The target was a toxin from Micrococcales, possibly a single domain of the full protein. Its binding site lay mostly on helices, with a strand and a loop also contributing, and mixed aromatic and aliphatic side chains with several acidic ones.

Target sequence: MSALLFTPAARVNLSEIWDYTEEHWDAGHAETYVLELHAAAERVAQNSSRGRPADEVRAGYRRYGIGRHLLFYLVRDDAVVIVRILHQRMDPTRHL

Starting antibody Fv, with each chain numbered sequentially: VH: QVQLVQSGAEVKKPGSSVKVSCKASGYTFTNSIDHWVRQAPGQGLEWMGIIYLRSGVTYYNQRFKGRVTITADESTSTAYMELSSLRSEDTAVYYCARRFGDEFGLKYWGQGTLVTVSS VL: DIVMTQTPLSLSVTPGQPASISCRSSQSLVKFEGITYLHWYLQKPGQSPQLLIYKVSNRASGVPDRFSGSGSGTDFTLKISRVEAEDVGVYYCMQGYQTSLTFGQGTKLEIK

Folding the sequences together gives this model.
């Protein structure tokens, strides 16, 4: 079984993205985009090498781009842990 | 083929809590959104909130003011809705519902769970 | 919250005759791109609601073609070209434009 886990901080990131998208578009766009972020996380969980190394941000981290965001994740024994979901323009060293 | 099966009817006293379960039959717990809607006797439909089943991210109708909590248990493929500080006006049938694809409507509905709040 | 107002609240129809149900929203259900998040449900006696029409005019799988939806902006209509006995129940419109989903108050359809 391949586990996919979201940290509390990653869940907050999802909520913030949802709120922003709803405010600027609508609930349908927010729902669709957040589901796309979930689907990207599932793809990374199925093949954790799909993202790129992000050791320059923090040792052992990987990143995967989707839409306007980056999924930052760690690979553990039989799980992928989504640690943060940050906008592509943010400085990840300040948020990890 | 997808069916949402809810827990059975409950009778509760004012001030207590109720927790209604919703399990997808013939379908694994996946990247989808679980909605909760209630219907008081002889009344219309009232949306209560959602959970993104995979991440646990939730949104609630502010009219319940923190009385509603929606959770998911991946190990049992089940979503739960808990309503606390029950009042007689919370007597209703509680439904779970899910949307699939880009239809944006609630295509699949559970059978409903009657919750009766009485002294 | 967006208020959804249905008219009529009750409708009695002779079998084979048409029926029309109106739904009005307190604000536009579209912001960009033209997607209008207006859906219709039927709740037959003793049953859960079932999706009839999504995004104004698209029939859900298995819904007969005598059901049709139309409208734009704030005004929407559900039409049944020929009412049949199995169409009895309560019809609801619902907006999905905001996170806080809201339903119309319902239109009860009965057979004369």

At the outset, the heavy-chain CDRs covered target Trp18, Glu31, Leu35 and His38, while the light-chain CDRs met the target between Glu22 and His29. All structures and binding effects were model predictions, and experiments might give different results. Each candidate was built from and compared with the parent sequence, the best design up to that point.

The first candidate combined heavy-chain S55F and Y59V with light-chain T99V. Ser55 had touched target Phe6 and hydrogen-bonded to His38. Tyr59 and Thr99 had both rested on target Trp18, the former bonding to Asp19 and the Ser15 backbone, the latter to Glu22. Predicted affinity fell sharply, and no reliable complex emerged. Removing three hydrogen-bonding hydroxyls, or adding bulk at position 55, may have been responsible.

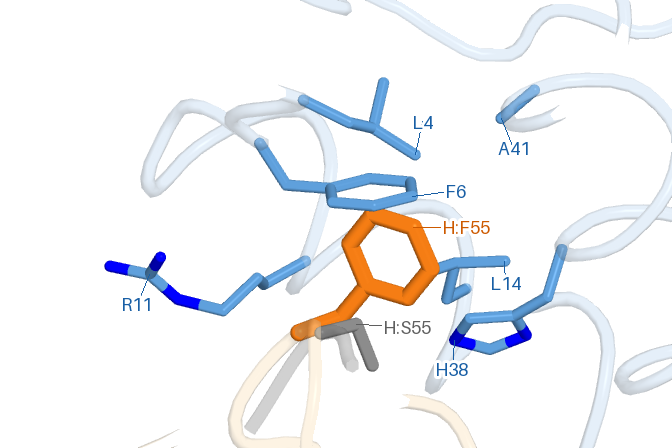
Heavy-chain S55F overlaid on the parent pose, with the old side chain gray, the new one orange, and target residues including Phe6, Leu14 and His38 blue. Here and below, any dashes link polar atoms that lie close in one sampled model; only those that persist from model to model count as bonds in the text.

Heavy-chain S55G came next, with light-chain F32H and Y97L. Ser55 had bonded to target His38, Phe32 had touched target Trp25, and Tyr97 had lain against target Asp26. Predicted affinity was essentially unchanged, and the parent sequence was retained. The Gly55 backbone bonded to target Arg11, His32 bonded to the target His24 backbone, and Leu97 kept a backbone bond to target Ala27. The new contacts may have offset those lost.

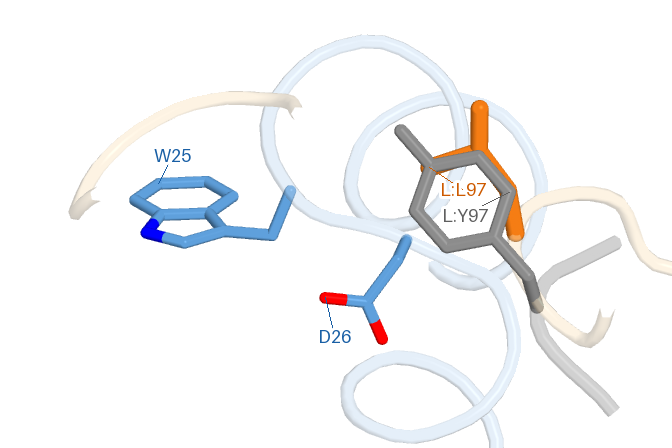
Light-chain Y97L beside target Trp25 and Asp26.

Heavy-chain Y52K was paired with light-chain Q98V. Tyr52 had sat among target Trp18, Val34, Leu35 and His38, whereas Gln98 had only grazed target Glu22 and Ala27. Predicted affinity fell steeply, and the antibody could not be placed with confidence. A charged lysine in a largely hydrophobic patch was a plausible cause, although it was not tested alone.

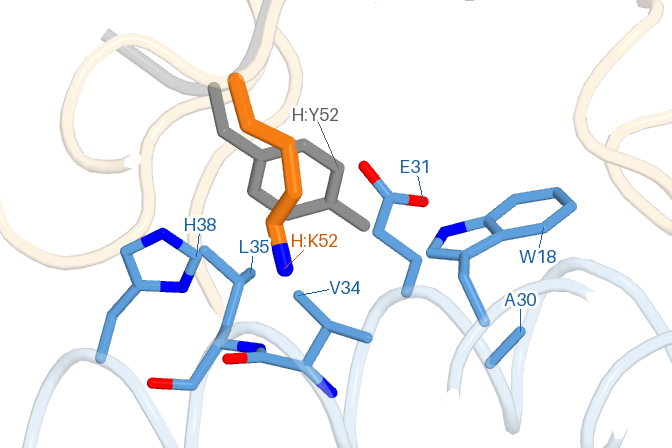
Heavy-chain Y52K overlaid on the parent pose near target Trp18, Val34, Leu35 and His38.

Another candidate carried heavy-chain V57G and light-chain Y37H. Val57 had contacted target Arg11 and Leu14, and Tyr37 had bonded to target Asp26 while touching Gly28. A large fall in predicted affinity followed, with no dependable binding geometry. Glycine had no side chain to replace the valine's packing, but the two effects could not be separated.

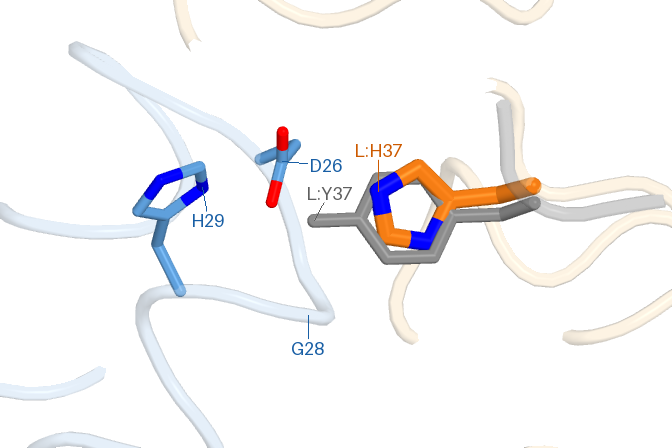
Light-chain Y37H overlaid on the parent pose near target Asp26, Gly28 and His29.

Heavy-chain R54L and S55D altered neighbors in CDR-H2. Arg54 had touched target Leu4 and formed a salt bridge with Glu42, beside the bond from Ser55 to target His38. Predicted affinity fell markedly, leaving the pose uncertain. Losing a positive charge while adding a negative one probably suited the surroundings of target Glu42 poorly.

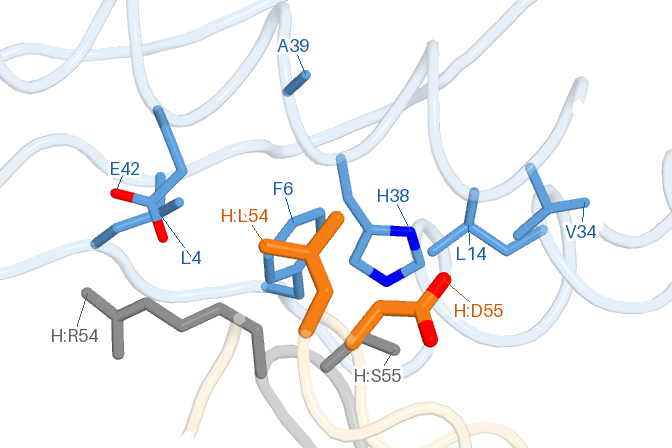
Heavy-chain R54L and S55D overlaid on the parent pose near target Leu4, Phe6, His38 and Glu42.

Heavy-chain N31S and R54G, together with light-chain F32S, shortened three side chains. Asn31 had engaged target His38 and the Leu35 backbone, Arg54 target Leu4 and Glu42, and Phe32 target Trp25. Predicted affinity fell far below that of the parent sequence. No trustworthy structure resulted, though the smaller residues presumably gave up contact in several places at once.

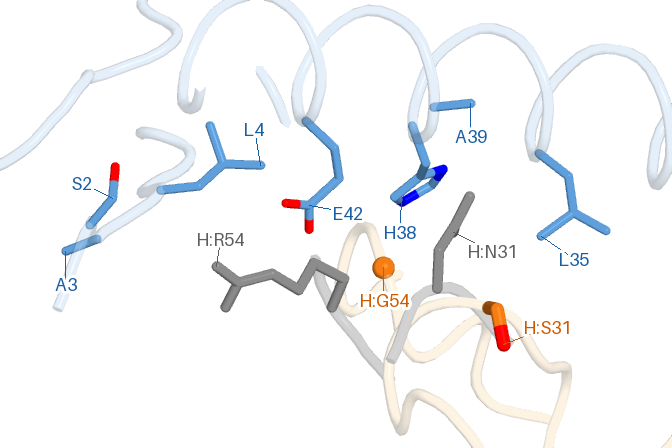
Heavy-chain R54G and N31S overlaid on the parent pose near target Leu4, Leu35, His38 and Glu42.

Heavy-chain S55Q and light-chain E33H replaced the serine beside target Phe6 and His38 and a glutamate lying against target His29. The pair produced a steep fall in predicted affinity and no well-defined complex. Glutamine may have been too long for the serine's space, although the light-chain replacement could also have contributed.

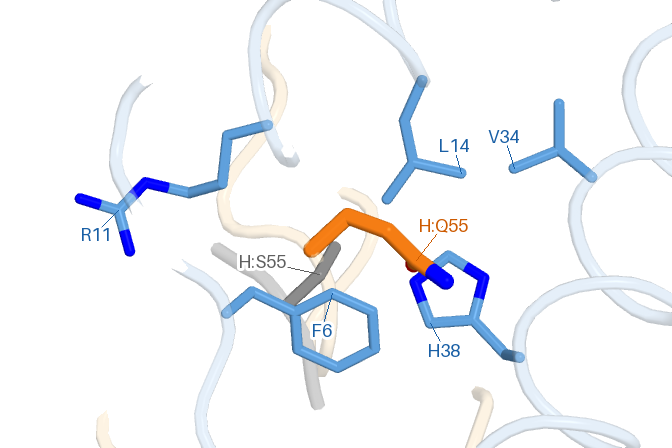
Heavy-chain S55Q overlaid on the parent pose near target Phe6, Leu14 and His38.

The single replacement heavy-chain F104H changed a CDR-H3 residue that had rested on target Gly28. Predicted affinity rose substantially, and this candidate became the parent sequence. His104 hydrogen-bonded to target Thr32, suggesting that a polar ring could use a partner unavailable to phenylalanine. Heavy-chain His35 and Tyr52 also gained bonds to the side chain and backbone of target Glu31, respectively, and heavy-chain Ile50 reached target Trp18. These gains apparently outweighed lost light-chain packing on target Trp18 and Trp25.

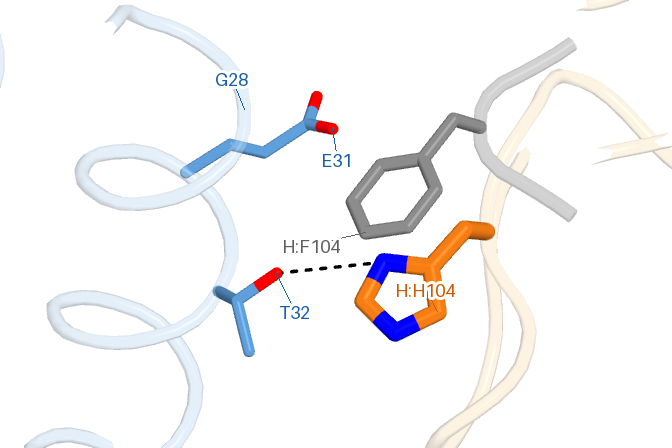
Heavy-chain F104H beside target Gly28, Glu31 and Thr32.

Light-chain Y37L and Y97L exchanged two tyrosines flanking target Asp26, of which Tyr37 had also covered target Gly28 and His29. Predicted affinity fell sharply. Both leucines still touched Asp26, but Leu37 reached neither of the other residues, and light-chain Gly96 lost its backbone bond to target Gly28. Flat rings may have fitted this stretch better than branched side chains.

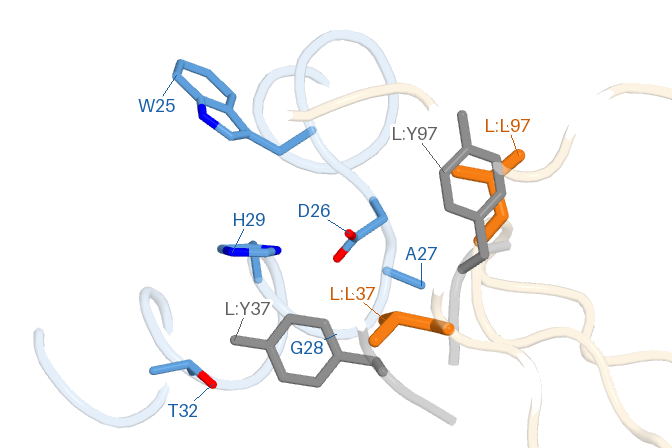
Light-chain Y97L and Y37L beside target Asp26, Ala27, Gly28 and His29.

Heavy-chain N31Q lengthened a CDR-H1 residue that had contacted target Leu35 and His38 and bonded to the Leu35 backbone. Predicted affinity fell. Gln31 only brushed Leu35, although heavy-chain Thr30 gained contact with target Glu42. The extra methylene probably moved the amide out of hydrogen-bonding position.

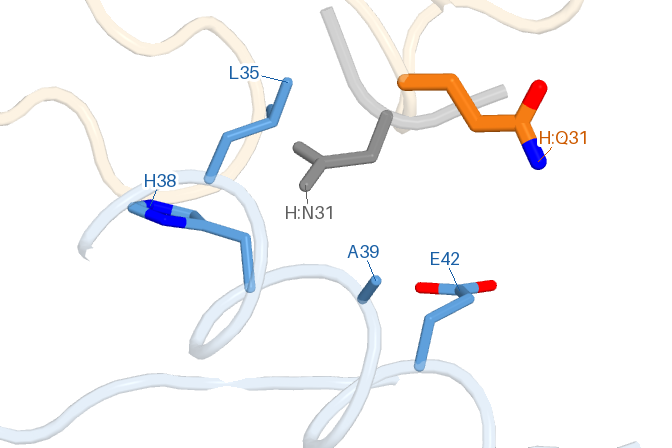
Heavy-chain N31Q beside target Leu35, His38 and Glu42.

Heavy-chain V57E and R99F were then combined with light-chain Y37T. Val57 had touched target Arg11 and Leu14, Arg99 had formed a salt bridge with target Glu31 and a hydrogen bond with Thr32, and Tyr37 had covered target Asp26, Gly28 and His29. Predicted affinity fell heavily, with no reliable pose to inspect. Loss of the salt bridge was one likely cost, alongside disturbed packing at the other positions.

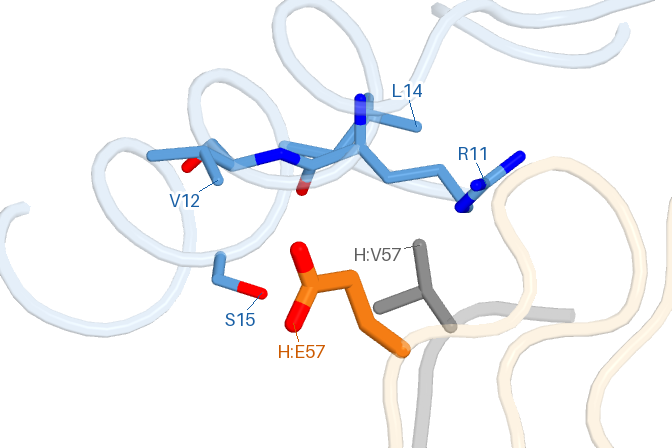
Heavy-chain V57E overlaid on the parent pose near target Arg11, Leu14 and Ser15.

Light-chain Y97L was also examined alone, removing the CDR-L3 ring that had lain against target Asp26. The fall in predicted affinity was large. Leu97 kept the backbone bond to target Ala27 but lost the Asp26 contact, while other light-chain residues regained packing on target Trp18 and Trp25. The ring seemed to matter in this background, but contacts did not fully explain why the same replacement had been tolerated in an earlier combination.

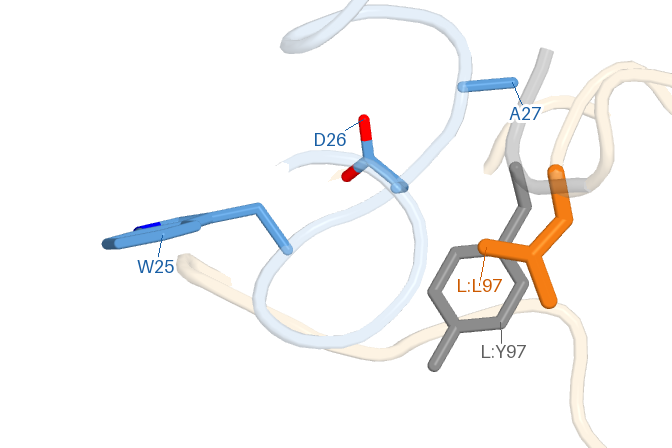
Light-chain Y97L beside target Trp25, Asp26 and Ala27.

Heavy-chain F29Y and S55M, with light-chain F32W, enlarged three side chains. Phe29 had made no consistent target contact, Ser55 had engaged target Phe6 and His38, and Phe32 had only skimmed target His24. Predicted affinity fell greatly, and the binding mode was unresolved. Every candidate with a larger residue at heavy-chain position 55 had fared similarly, suggesting limited room, though each carried other replacements.

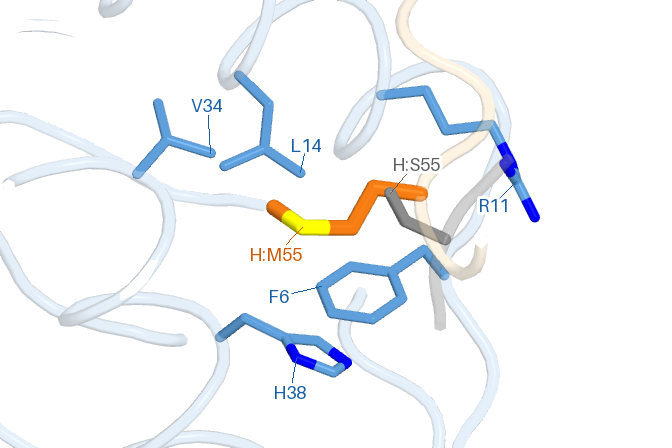
Heavy-chain S55M with target Phe6, Leu14 and His38.

Heavy-chain Y59M accompanied light-chain Y37H. In the parent sequence, Tyr59 had lain against target Ser15 and Trp18, and Tyr37 against target Asp26, Gly28 and His29. Predicted affinity rose, and both replacements were carried forward. Each new residue preserved those contacts, His37 added a hydrogen bond to target Asp26, and light-chain Phe32 settled against target His24. Either the new bond or a better fit of the flexible methionine could have helped.

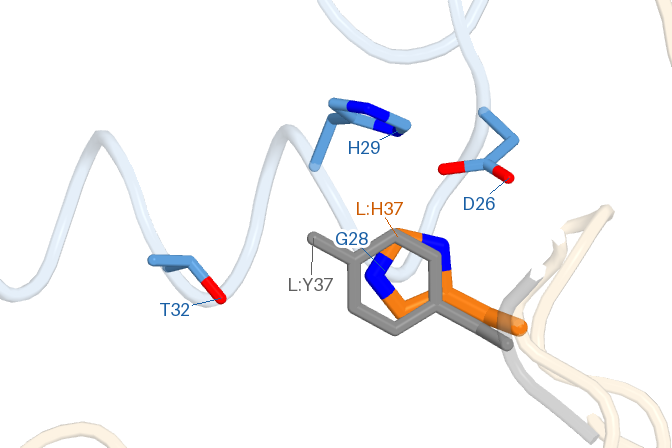
Light-chain Y37H beside target Asp26, Gly28 and His29.

Heavy-chain M59Y restored tyrosine where methionine had touched target Ser15 and Trp18. Predicted affinity fell steeply, so the parent sequence stood. Tyr59 retained only the Trp18 contact, and light-chain Phe32 lost its packing on target His24. Methionine thus appeared to fit this background better and had probably contributed to the preceding rise.

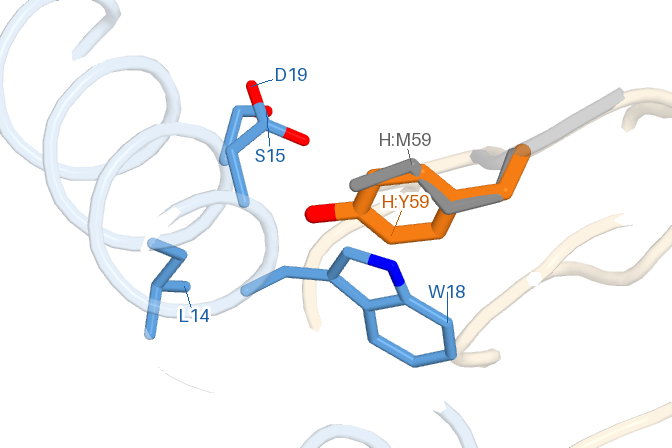
Heavy-chain M59Y beside target Ser15, Trp18 and Asp19.

Heavy-chain Y52L, M59Y and H104F were introduced together. Tyr52 had contacted target Trp18, Val34, Leu35, His38 and the Glu31 backbone, Met59 had touched target Ser15 and Trp18, and His104 had bonded to target Thr32. Predicted affinity rose, and the candidate was adopted. Leu52 lay against target Trp18 and His38, heavy-chain Ile33 also reached Trp18, and Tyr59 recovered its bonds to target Asp19 and the Ser15 backbone. Phe104 returned to target Gly28, while heavy-chain His35 and Arg99 lost bonds to target Glu31 and Thr32, respectively. The smaller leucine may have let CDR-H2 settle in a way that favored Tyr59, but no candidate isolated its effect.

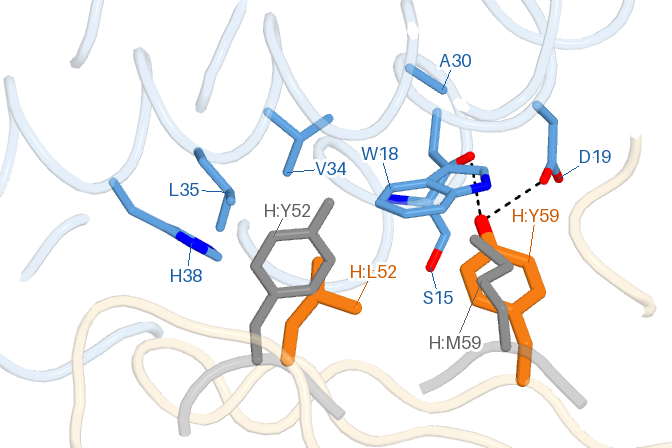
Heavy-chain Y52L and M59Y beside target Ser15, Trp18, Asp19 and His38.

This candidate was the best overall, with a confidently modelled interface and predicted affinity far above that of the starting antibody. After the reversions, it differed from the start only by heavy-chain Y52L and light-chain Y37H.

Final sequence: VH: QVQLVQSGAEVKKPGSSVKVSCKASGYTFTNSIDHWVRQAPGQGLEWMGIILLRSGVTYYNQRFKGRVTITADESTSTAYMELSSLRSEDTAVYYCARRFGDEFGLKYWGQGTLVTVSS VL: DIVMTQTPLSLSVTPGQPASISCRSSQSLVKFEGITHLHWYLQKPGQSPQLLIYKVSNRASGVPDRFSGSGSGTDFTLKISRVEAEDVGVYYCMQGYQTSLTFGQGTKLEIK

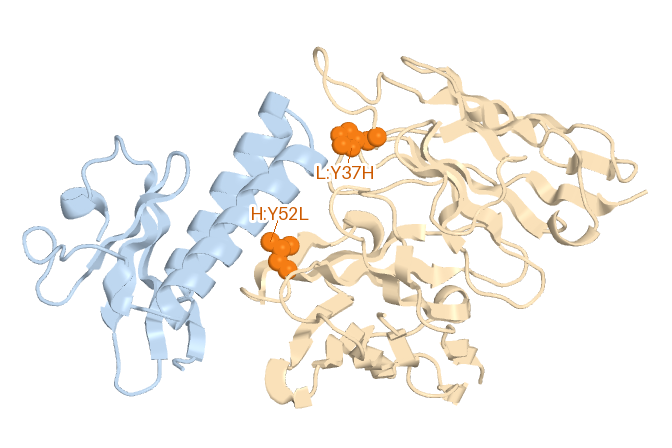
The final complex, with the target pale blue, the antibody pale orange, and the side chains changed by heavy-chain Y52L and light-chain Y37H as orange spheres.

Overall, the predictions favored hydrophobic cover for target Trp18, supplied by heavy-chain Ile33, Ile50, Leu52 and Tyr59, with heavy-chain Val57 nearby on target Arg11 and Leu14. The target's acidic residues were matched with positive or hydrogen-bonding partners: heavy-chain Arg99 for Glu31, heavy-chain Arg54 beside Glu42, light-chain Thr99 for Glu22 and light-chain His37 for Asp26. A small residue at heavy-chain position 55, beside target His38, and a tyrosine at light-chain position 97, against target Asp26, also appeared preferable. Heavy-chain positions 59 and 104 depended on context, with methionine and histidine favored alongside Tyr52, but tyrosine and phenylalanine serving well alongside Leu52.

The predictions argued against bulk at heavy-chain position 55, charge at heavy-chain position 52, removal of either interface arginine or heavy-chain Val57, and loss of the ring at light-chain position 37, although that evidence came from combined replacements. Heavy-chain N31Q and light-chain Y97L each lowered predicted affinity when tested alone.